A lone tryptophan sits in a loop of the binding site on Speedy protein E5-like isoform X2, a target from Boreoeutheria. The rest of the site mixes charged and greasy side chains, and the binder is a nanobody. The structures and binding effects described here are all computed, not measured.

Target sequence: MRGRKRRRSMDVKAAAQESSIPASSSTTSEAISELRSWKKRGQKRNIWTVNHVEGTKLRMNKRRRPSYRPEDQEAFYRLLEDPAIQSFLEADIFLKVSDKYLLSMVVEYFGRVGLPGHLYNRIHFFLALYIASDMEEDNPTSKRSIFQFLLGREHWPDLYKEFLKLKVEFFHAMGHRAWVTPELCEEIQAQNPHHWVWSRVRQCAP

Starting nanobody: EVQLVESGGGVVQPGGSLRLSCVASRIKVSRTKMAWYRQTPGNQRDWLATINVPGKISYADSVKGRFTVSRDNAKNTVYLQMNSLRPEDTALYYCRDRMLEYWGQGTLVTVSS

This is the structural model for those sequences.
Amino acid sequence: MRGRKRRRSMDVKAAAQESSIPASSSTTSEAISELRSWKKRGQKRNIWTVNHVEGTKLRMNKRRRPSYRPEDQEAFYRLLEDPAIQSFLEADIFLKVSDKYLLSMVVEYFGRVGLPGHLYNRIHFFLALYIASDMEEDNPTSKRSIFQFLLGREHWPDLYKEFLKLKVEFFHAMGHRAWVTPELCEEIQAQNPHHWVWSRVRQCAP
Amino acid sequence: EVQLVESGGGVVQPGGSLRLSCVASRIKVSRTKMAWYRQTPGNQRDWLATINVPGKISYADSVKGRFTVSRDNAKNTVYLQMNSLRPEDTALYYCRDRMLEYWGQGTLVTVSS
Repeated sequence: MRGRKRRRSMDVKAAAQESSIPASSSTTSEAISELRSWKKRGQKRNIWTVNHVEGTKLRMNKRRRPSYRPEDQEAFYRLLEDPAIQSFLEADIFLKVSDKYLLSMVVEYFGRVGLPGHLYNRIHFFLALYIASDMEEDNPTSKRSIFQFLLGREHWPDLYKEFLKLKVEFFHAMGHRAWVTPELCEEIQAQNPHHWVWSRVRQCAP
Repeated sequence: EVQLVESGGGVVQPGGSLRLSCVASRIKVSRTKMAWYRQTPGNQRDWLATINVPGKISYADSVKGRFTVSRDNAKNTVYLQMNSLRPEDTALYYCRDRMLEYWGQGTLVTVSS
């Protein structure tokens, strides 16, 4: 077998994420249901201190600190084996919304939210990834593929506002702290340096 | 509850300059990703520029070199300095909090001779 037919490597531009949104049809109904149930089960951590006029306890530090826990890492690696998440990662062939830095940010975001690790599901994963992409992307186009994949072609125009509402709630649960330094991302990767996920390096070659 | 108020729009001749301001309340512009957009009638809002939490700024190609973003954390304000204005820059200009999905009400800029 010559392997020339794999993934149309010949059509690099048309392999762009815009045209190859996977039809993960079996997960669309589940995604809609999960979006609604997540909002009811979400928990917030008060991880900030001092100068909180609305009851937040944020203390301004000169240095950012890791928030992720072993259970957040365990939840992240478990979710990487989720069939819908696997399909999404395969569909992002240029790694525009799921490179190793964006995925490292997901781990830290789980720690900032602070749910028990077993409660994280695929919806939390995509919400966190959307926030990470939003923080790192200047052009807003690429991150749309996240909710377009999750909600499917038929439903994303009707449901993306619900997704964005939950994204804002996730951001609130993170204590409004979405910035993650490259150094912290690299520390997260270094905890399991041989895992396949940390080989996802975004390529900028023409 | 969160409010973004744009100001500084007006009428200006081609080649002129304007400085837009976006004053935020109940959020900190230094802790979120702030962006400028513009809209002409019948069209989608076009992204112009973004300033991220550490202060890195990015521009759309259409305005790079002519527009400059800055942020004053003490005044909780983001600015858009617009130079070398052209008739095609005529639009309603918005600032946005990208993380909270929040928009200002917009300020009108008209570039005409």

Numbering runs sequentially along each chain, with no antibody scheme. Every mutation is made in the nanobody, on the parent sequence, meaning the best design so far.

## Variant 1

Q: R31 in CDR1 grazes the target's H176, and P54 in CDR2 rests on its W179. Is R31->Y/P54->F predicted to help binding, hinder it, or neither?

A: Neither, really, so the parent stays. The nanobody shifts, F54 meets the target's M60, and its W179 loses touch with binder positions 53 and 54. Gains and losses may cancel.

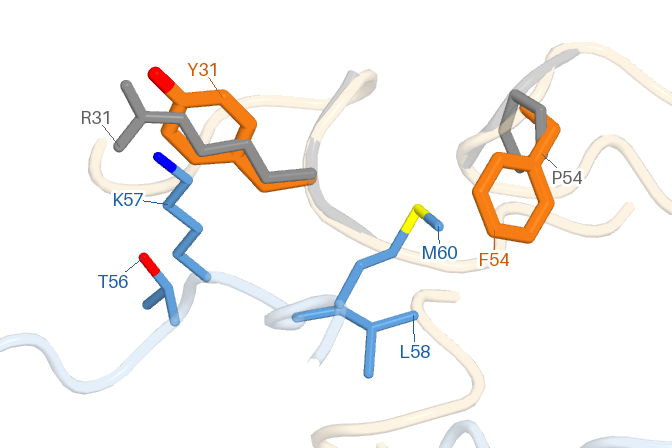
R31->Y/P54->F near target T56, K57, L58 and M60, with the old binder overlaid on the new pose, old side chains gray, new ones orange and target residues blue. Throughout, dashed lines are the polar contacts of just the one model drawn; the text counts only contacts that most of the models share.

## Variant 2

Q: E101 in CDR3 packs against the target's K167 and forms a salt bridge with it, though near the like-charged D134. Does E101->W undermine the parent's predicted binding?

A: Yes, severely, and it is dropped. No reliable pose emerges. Tryptophan cannot pair with lysine's charge and may be too bulky here.

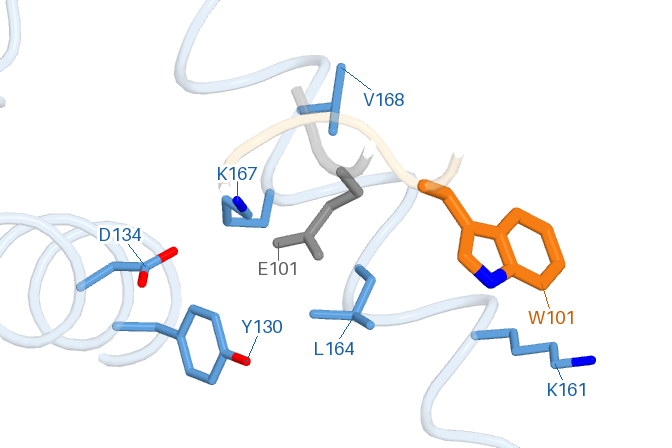
E101->W overlaid on the earlier pose, near target D134, L164 and K167.

## Variant 3

Q: L100 in CDR3 leans on the target's F171. How would L100->Y change the modelled interaction?

A: It would weaken it greatly, so leucine stays. The variant finds no convincing placement, perhaps because the larger ring does not fit beside F171.

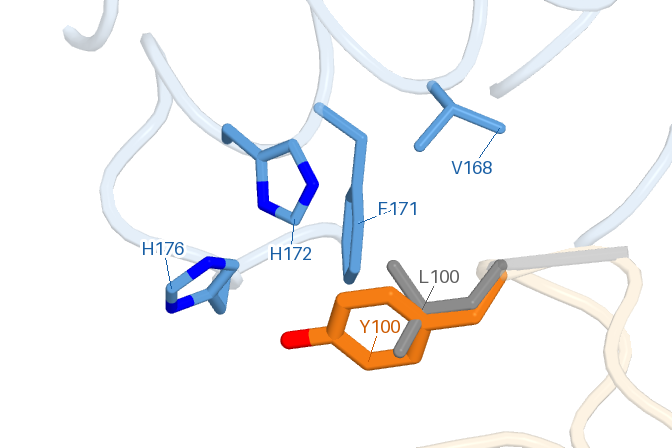
L100->Y beside target V168, F171 and H172.

## Variant 4

Q: S58 in CDR2 hydrogen-bonds to the target's D138. Is predicted binding preserved, improved or reduced following S58->K?

A: Preserved, and the parent stands. The pose shifts and lysine forms a salt bridge with D138, which may be worth no more than the bond it replaces.

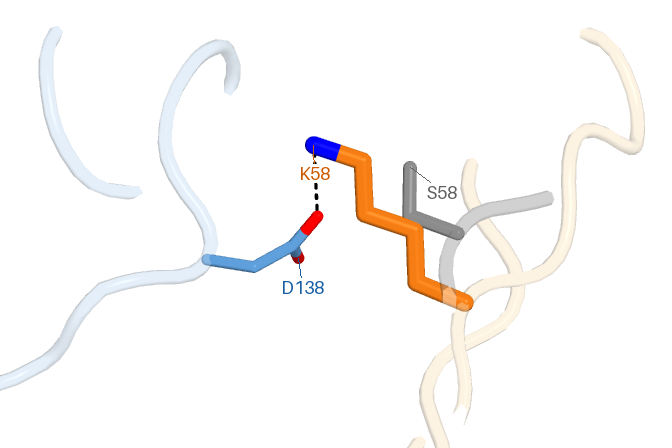
S58->K beside target D138.

## Variant 5

Q: R31 brushes the target's H176, while E101 pairs with its K167. Is the expected effect of R31->A/E101->N on affinity positive, negative or null?

A: Strongly negative, and both are discarded. There is no trustworthy pose. Losing glutamate's charge is a plausible cause, but the mutations are not tested separately.

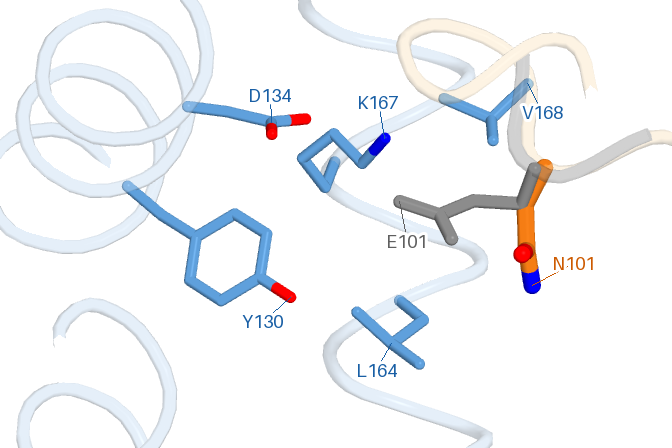
E101->N near target D134, L164 and K167.

## Variant 6

Q: V29 in CDR1 has no lasting target contact. R98 in CDR3 forms a salt bridge with the target's D134 but lies near its positive K143. What is the computed verdict on V29->I/R98->E?

A: A help, and this becomes the parent sequence. I29 still makes no steady contact. E98 gives up the salt bridge but keeps a backbone hydrogen bond to the target's K167, and E101 gains packing on the target's L164. Relief of repulsion from K143 may contribute, though neither mutation can be credited alone.

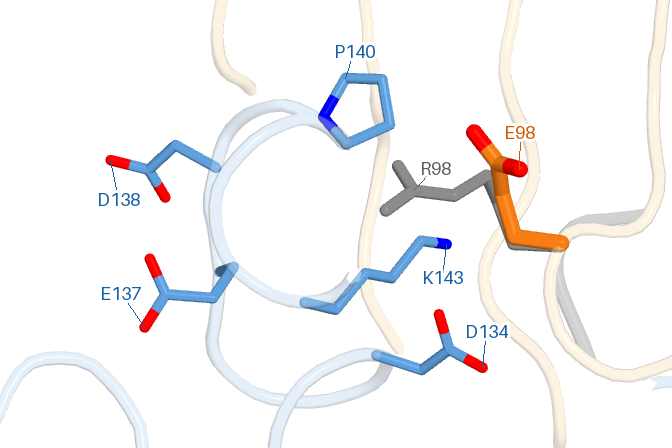
R98->E near target D134, D138 and K143.

## Variant 7

Q: M99 in CDR3 lies against the target's I131, D134, M135 and F171. Does M99->L undermine what the parent is predicted to do well?

A: No, it builds on it and is carried forward. Leucine loses I131 but keeps the other contacts, including a backbone bond to the target's K167. Its less flexible side chain may settle more readily into this largely greasy patch.

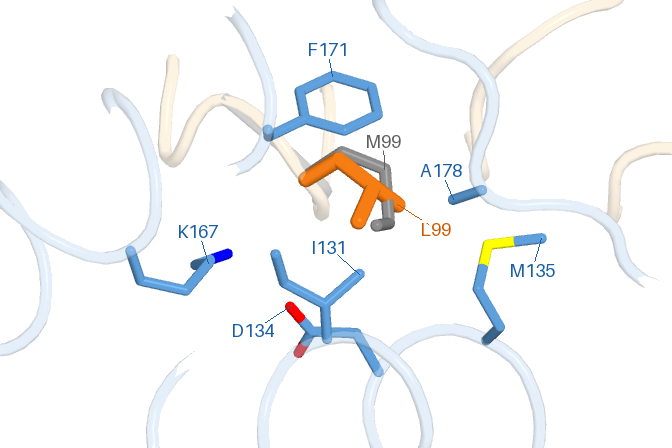
M99->L among target I131, M135 and F171, with the old binder overlaid on the new pose.

## Variant 8

Q: R31 now skims the target's F171, G175 and H176. How would R31->Y alone change the predicted interaction?

A: It would weaken it, so arginine remains. Tyrosine also just brushes F171 and H176, and such faint contacts do not explain the loss.

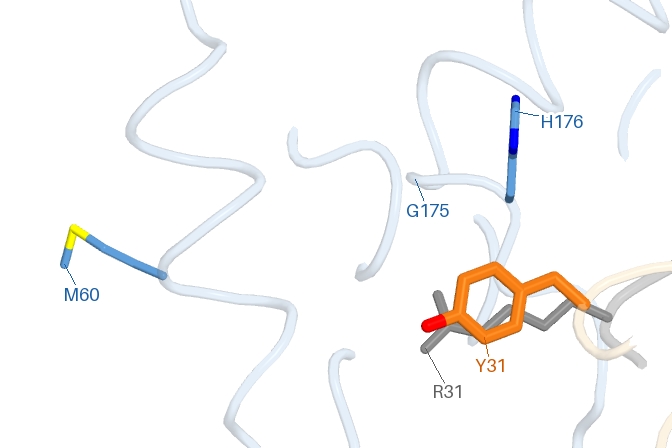
R31->Y near target M60, G175 and H176.

## Variant 9

Q: E101 lies along the target's L164, K167 and V168 while pairing with K167. Is modelled binding preserved, improved or reduced following E101->D?

A: Sharply reduced, and the parent is kept. Aspartate retains the salt bridge but loses the packing. Charge alone seems insufficient, with glutamate's extra carbon needed to lie against the helix.

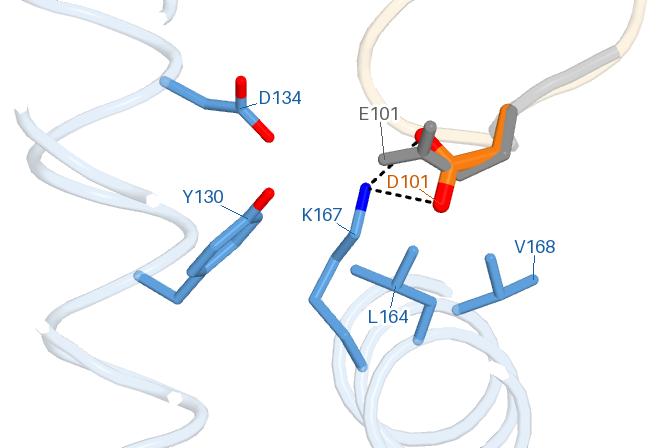
E101->D near target L164, K167 and V168.

## Variant 10

Q: I57 in CDR2 makes no steady target contact, and L99 sits on the target's D134, M135 and F171. Is the predicted effect of I57->L/L99->M positive, negative or null?

A: Negative, so neither is kept. L57 gains no contact, while methionine reaches the target's I131 again. Since this undoes the mutation of variant 7, position 99 is the likelier cause.

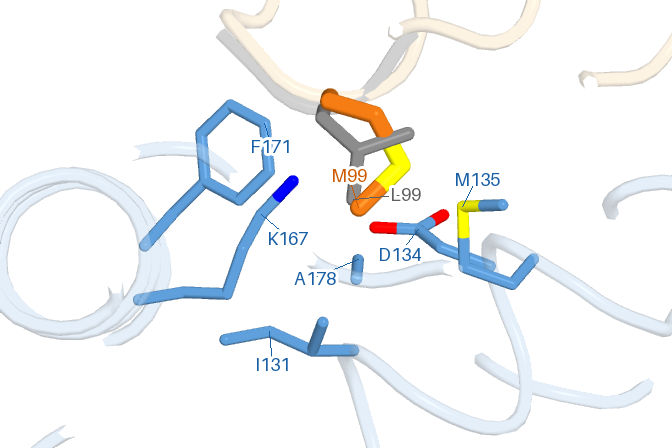
L99->M among target I131, M135 and F171.

## Variant 11

Q: L99 nestles against the target's D134, M135 and F171. Would L99->Y be expected to help, hinder, or do neither?

A: It would hinder, and leucine stays. Tyrosine keeps those partners, but the pose shifts and the binder's V53 leaves the target's M135 and W179. New salt bridges elsewhere apparently fail to make up for that packing.

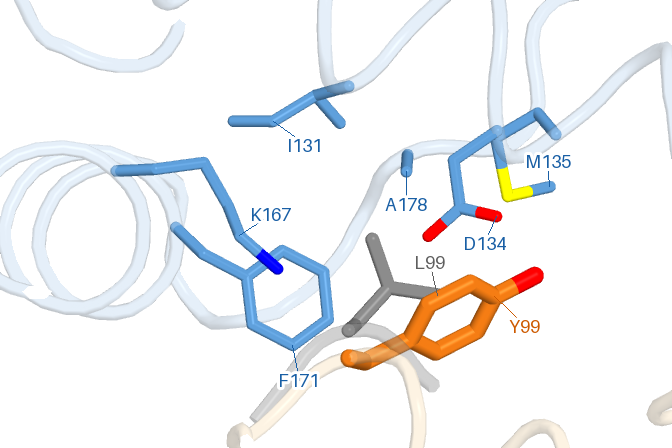
L99->Y among target D134, M135 and F171.

## Variant 12

Q: E98 holds the target's K167 through a backbone hydrogen bond. Does E98->I undermine the parent's modelled binding?

A: No, it improves on it and becomes the parent sequence. Isoleucine keeps that bond and packs on the target's D134, while the binder's N52 gains a hydrogen bond to the backbone of target M135. Between acidic D134 and basic K143, a neutral side chain probably benefits from repelling neither.

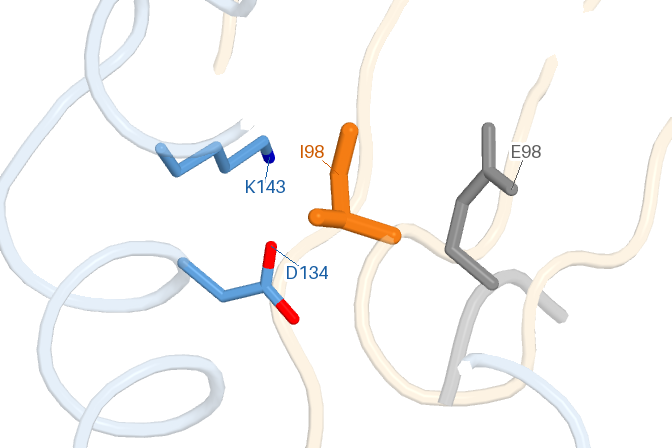
E98->I near target D134 and K143.

## Variant 13

Q: I57 has no regular target partner, whereas E101 engages the target's L164, K167 and V168. How would I57->L/E101->Y change the computed interaction?

A: It would weaken it badly, and both are dropped. Y101 touches only L164, the pose shifts, and I98 loses its backbone bond to K167. The other results at position 101 point toward the missing glutamate, although L57 is not tested alone.

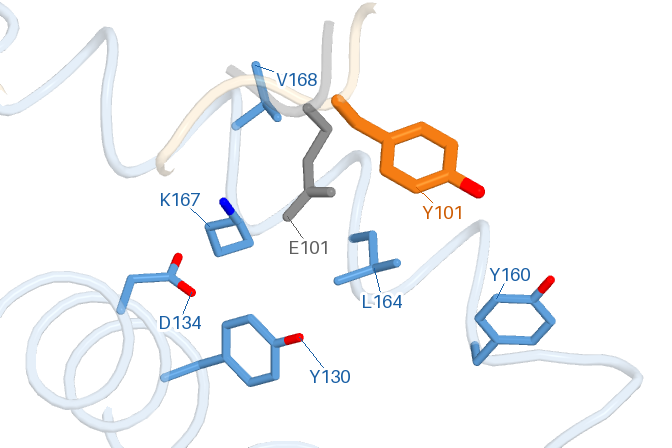
E101->Y near target L164, K167 and V168.

## Variant 14

Q: S58 now only grazes the target's D138, and L99 rests on its D134, M135 and F171. Is predicted binding preserved, improved or reduced following S58->R/L99->F?

A: Preserved, leaving the parent in place. In a shifted pose, R58 pairs with D138 and bonds to the backbone of target E136, while F99 also reaches the target's I131 and A178. The added contacts bring no net gain, and one mutation could be masking the other.

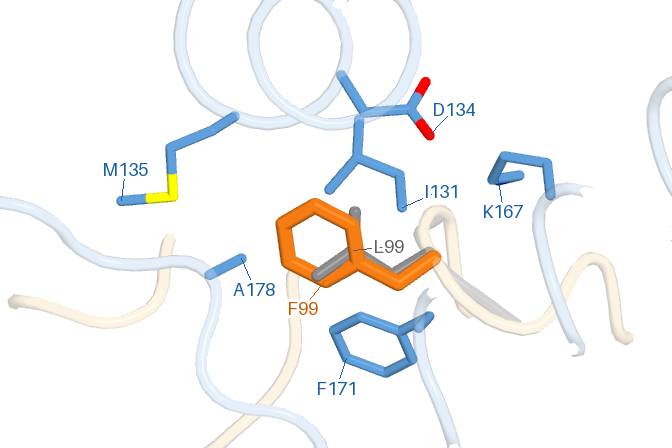
L99->F among target I131, M135, F171 and A178.

## Variant 15

Q: P54 packs against the target's W179. Is the effect of P54->G on predicted affinity positive, negative or null?

A: Negative, so proline stays. Glycine hardly reaches W179. Removing the ring probably costs nonpolar contact and may loosen CDR2.

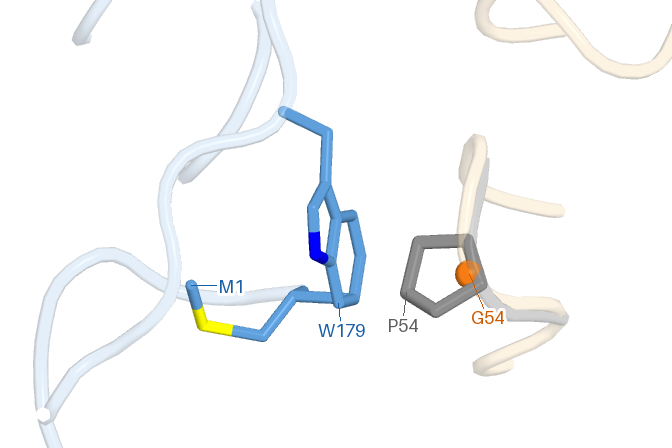
P54->G near target W179, with the old binder overlaid on the new pose.

## Variant 16

Q: N52 in CDR2 hydrogen-bonds to the backbone of the target's M135, and L100 touches its F171. Is N52->D/L100->T a predicted help, a hindrance, or neither?

A: Neither, and the parent is retained. D52 loses the bond, T100 still packs on F171, and the binder's I27 picks up the target's H176. A smaller residue seems tolerable at position 100, at least in this pairing.

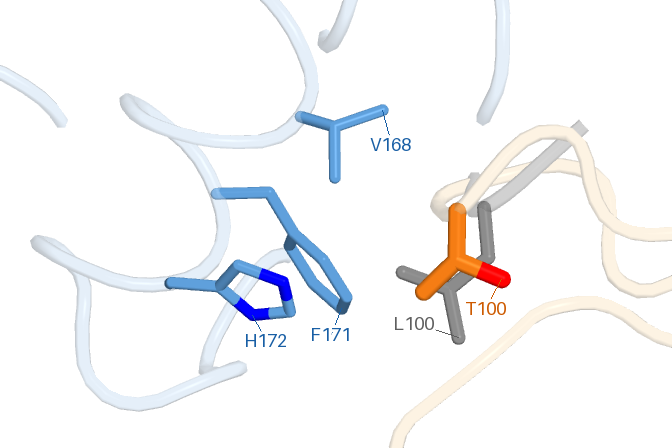
L100->T beside target V168, F171 and H172.

## What the target favors

The best design is variant 12, which carries V29->I/R98->I/M99->L relative to the start. It is predicted to bind far better, with a confidently modelled interface.

Final nanobody: EVQLVESGGGVVQPGGSLRLSCVASRIKISRTKMAWYRQTPGNQRDWLATINVPGKISYADSVKGRFTVSRDNAKNTVYLQMNSLRPEDTALYYCRDILLEYWGQGTLVTVSS

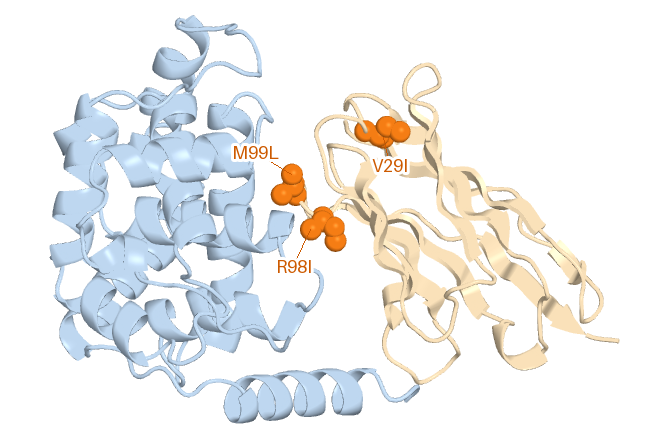
The final complex, with the target pale blue, the binder pale orange and side chains that differ from the start as orange spheres.

The predictions favor an interface carried by CDR3. Binder position 101 wants glutamate, which both pairs with the target's K167 and packs along its L164 and V168. Position 98 does best with neutral isoleucine against the target's D134. Leucine suits position 99, on the target's M135 and F171, and a modest side chain such as leucine suits position 100. Around this core, the binder's V53 and P54 cover the target's W179, while its K33, T50 and N52 make polar contacts along the target's D134 to D138 stretch.

The predictions argue against replacing E101, even with aspartate, and against tyrosine at 99 or 100, tyrosine alone at 31, methionine at 99 and glycine at 54. Added salt bridges from position 58 to the target's D138 bring no expected gain.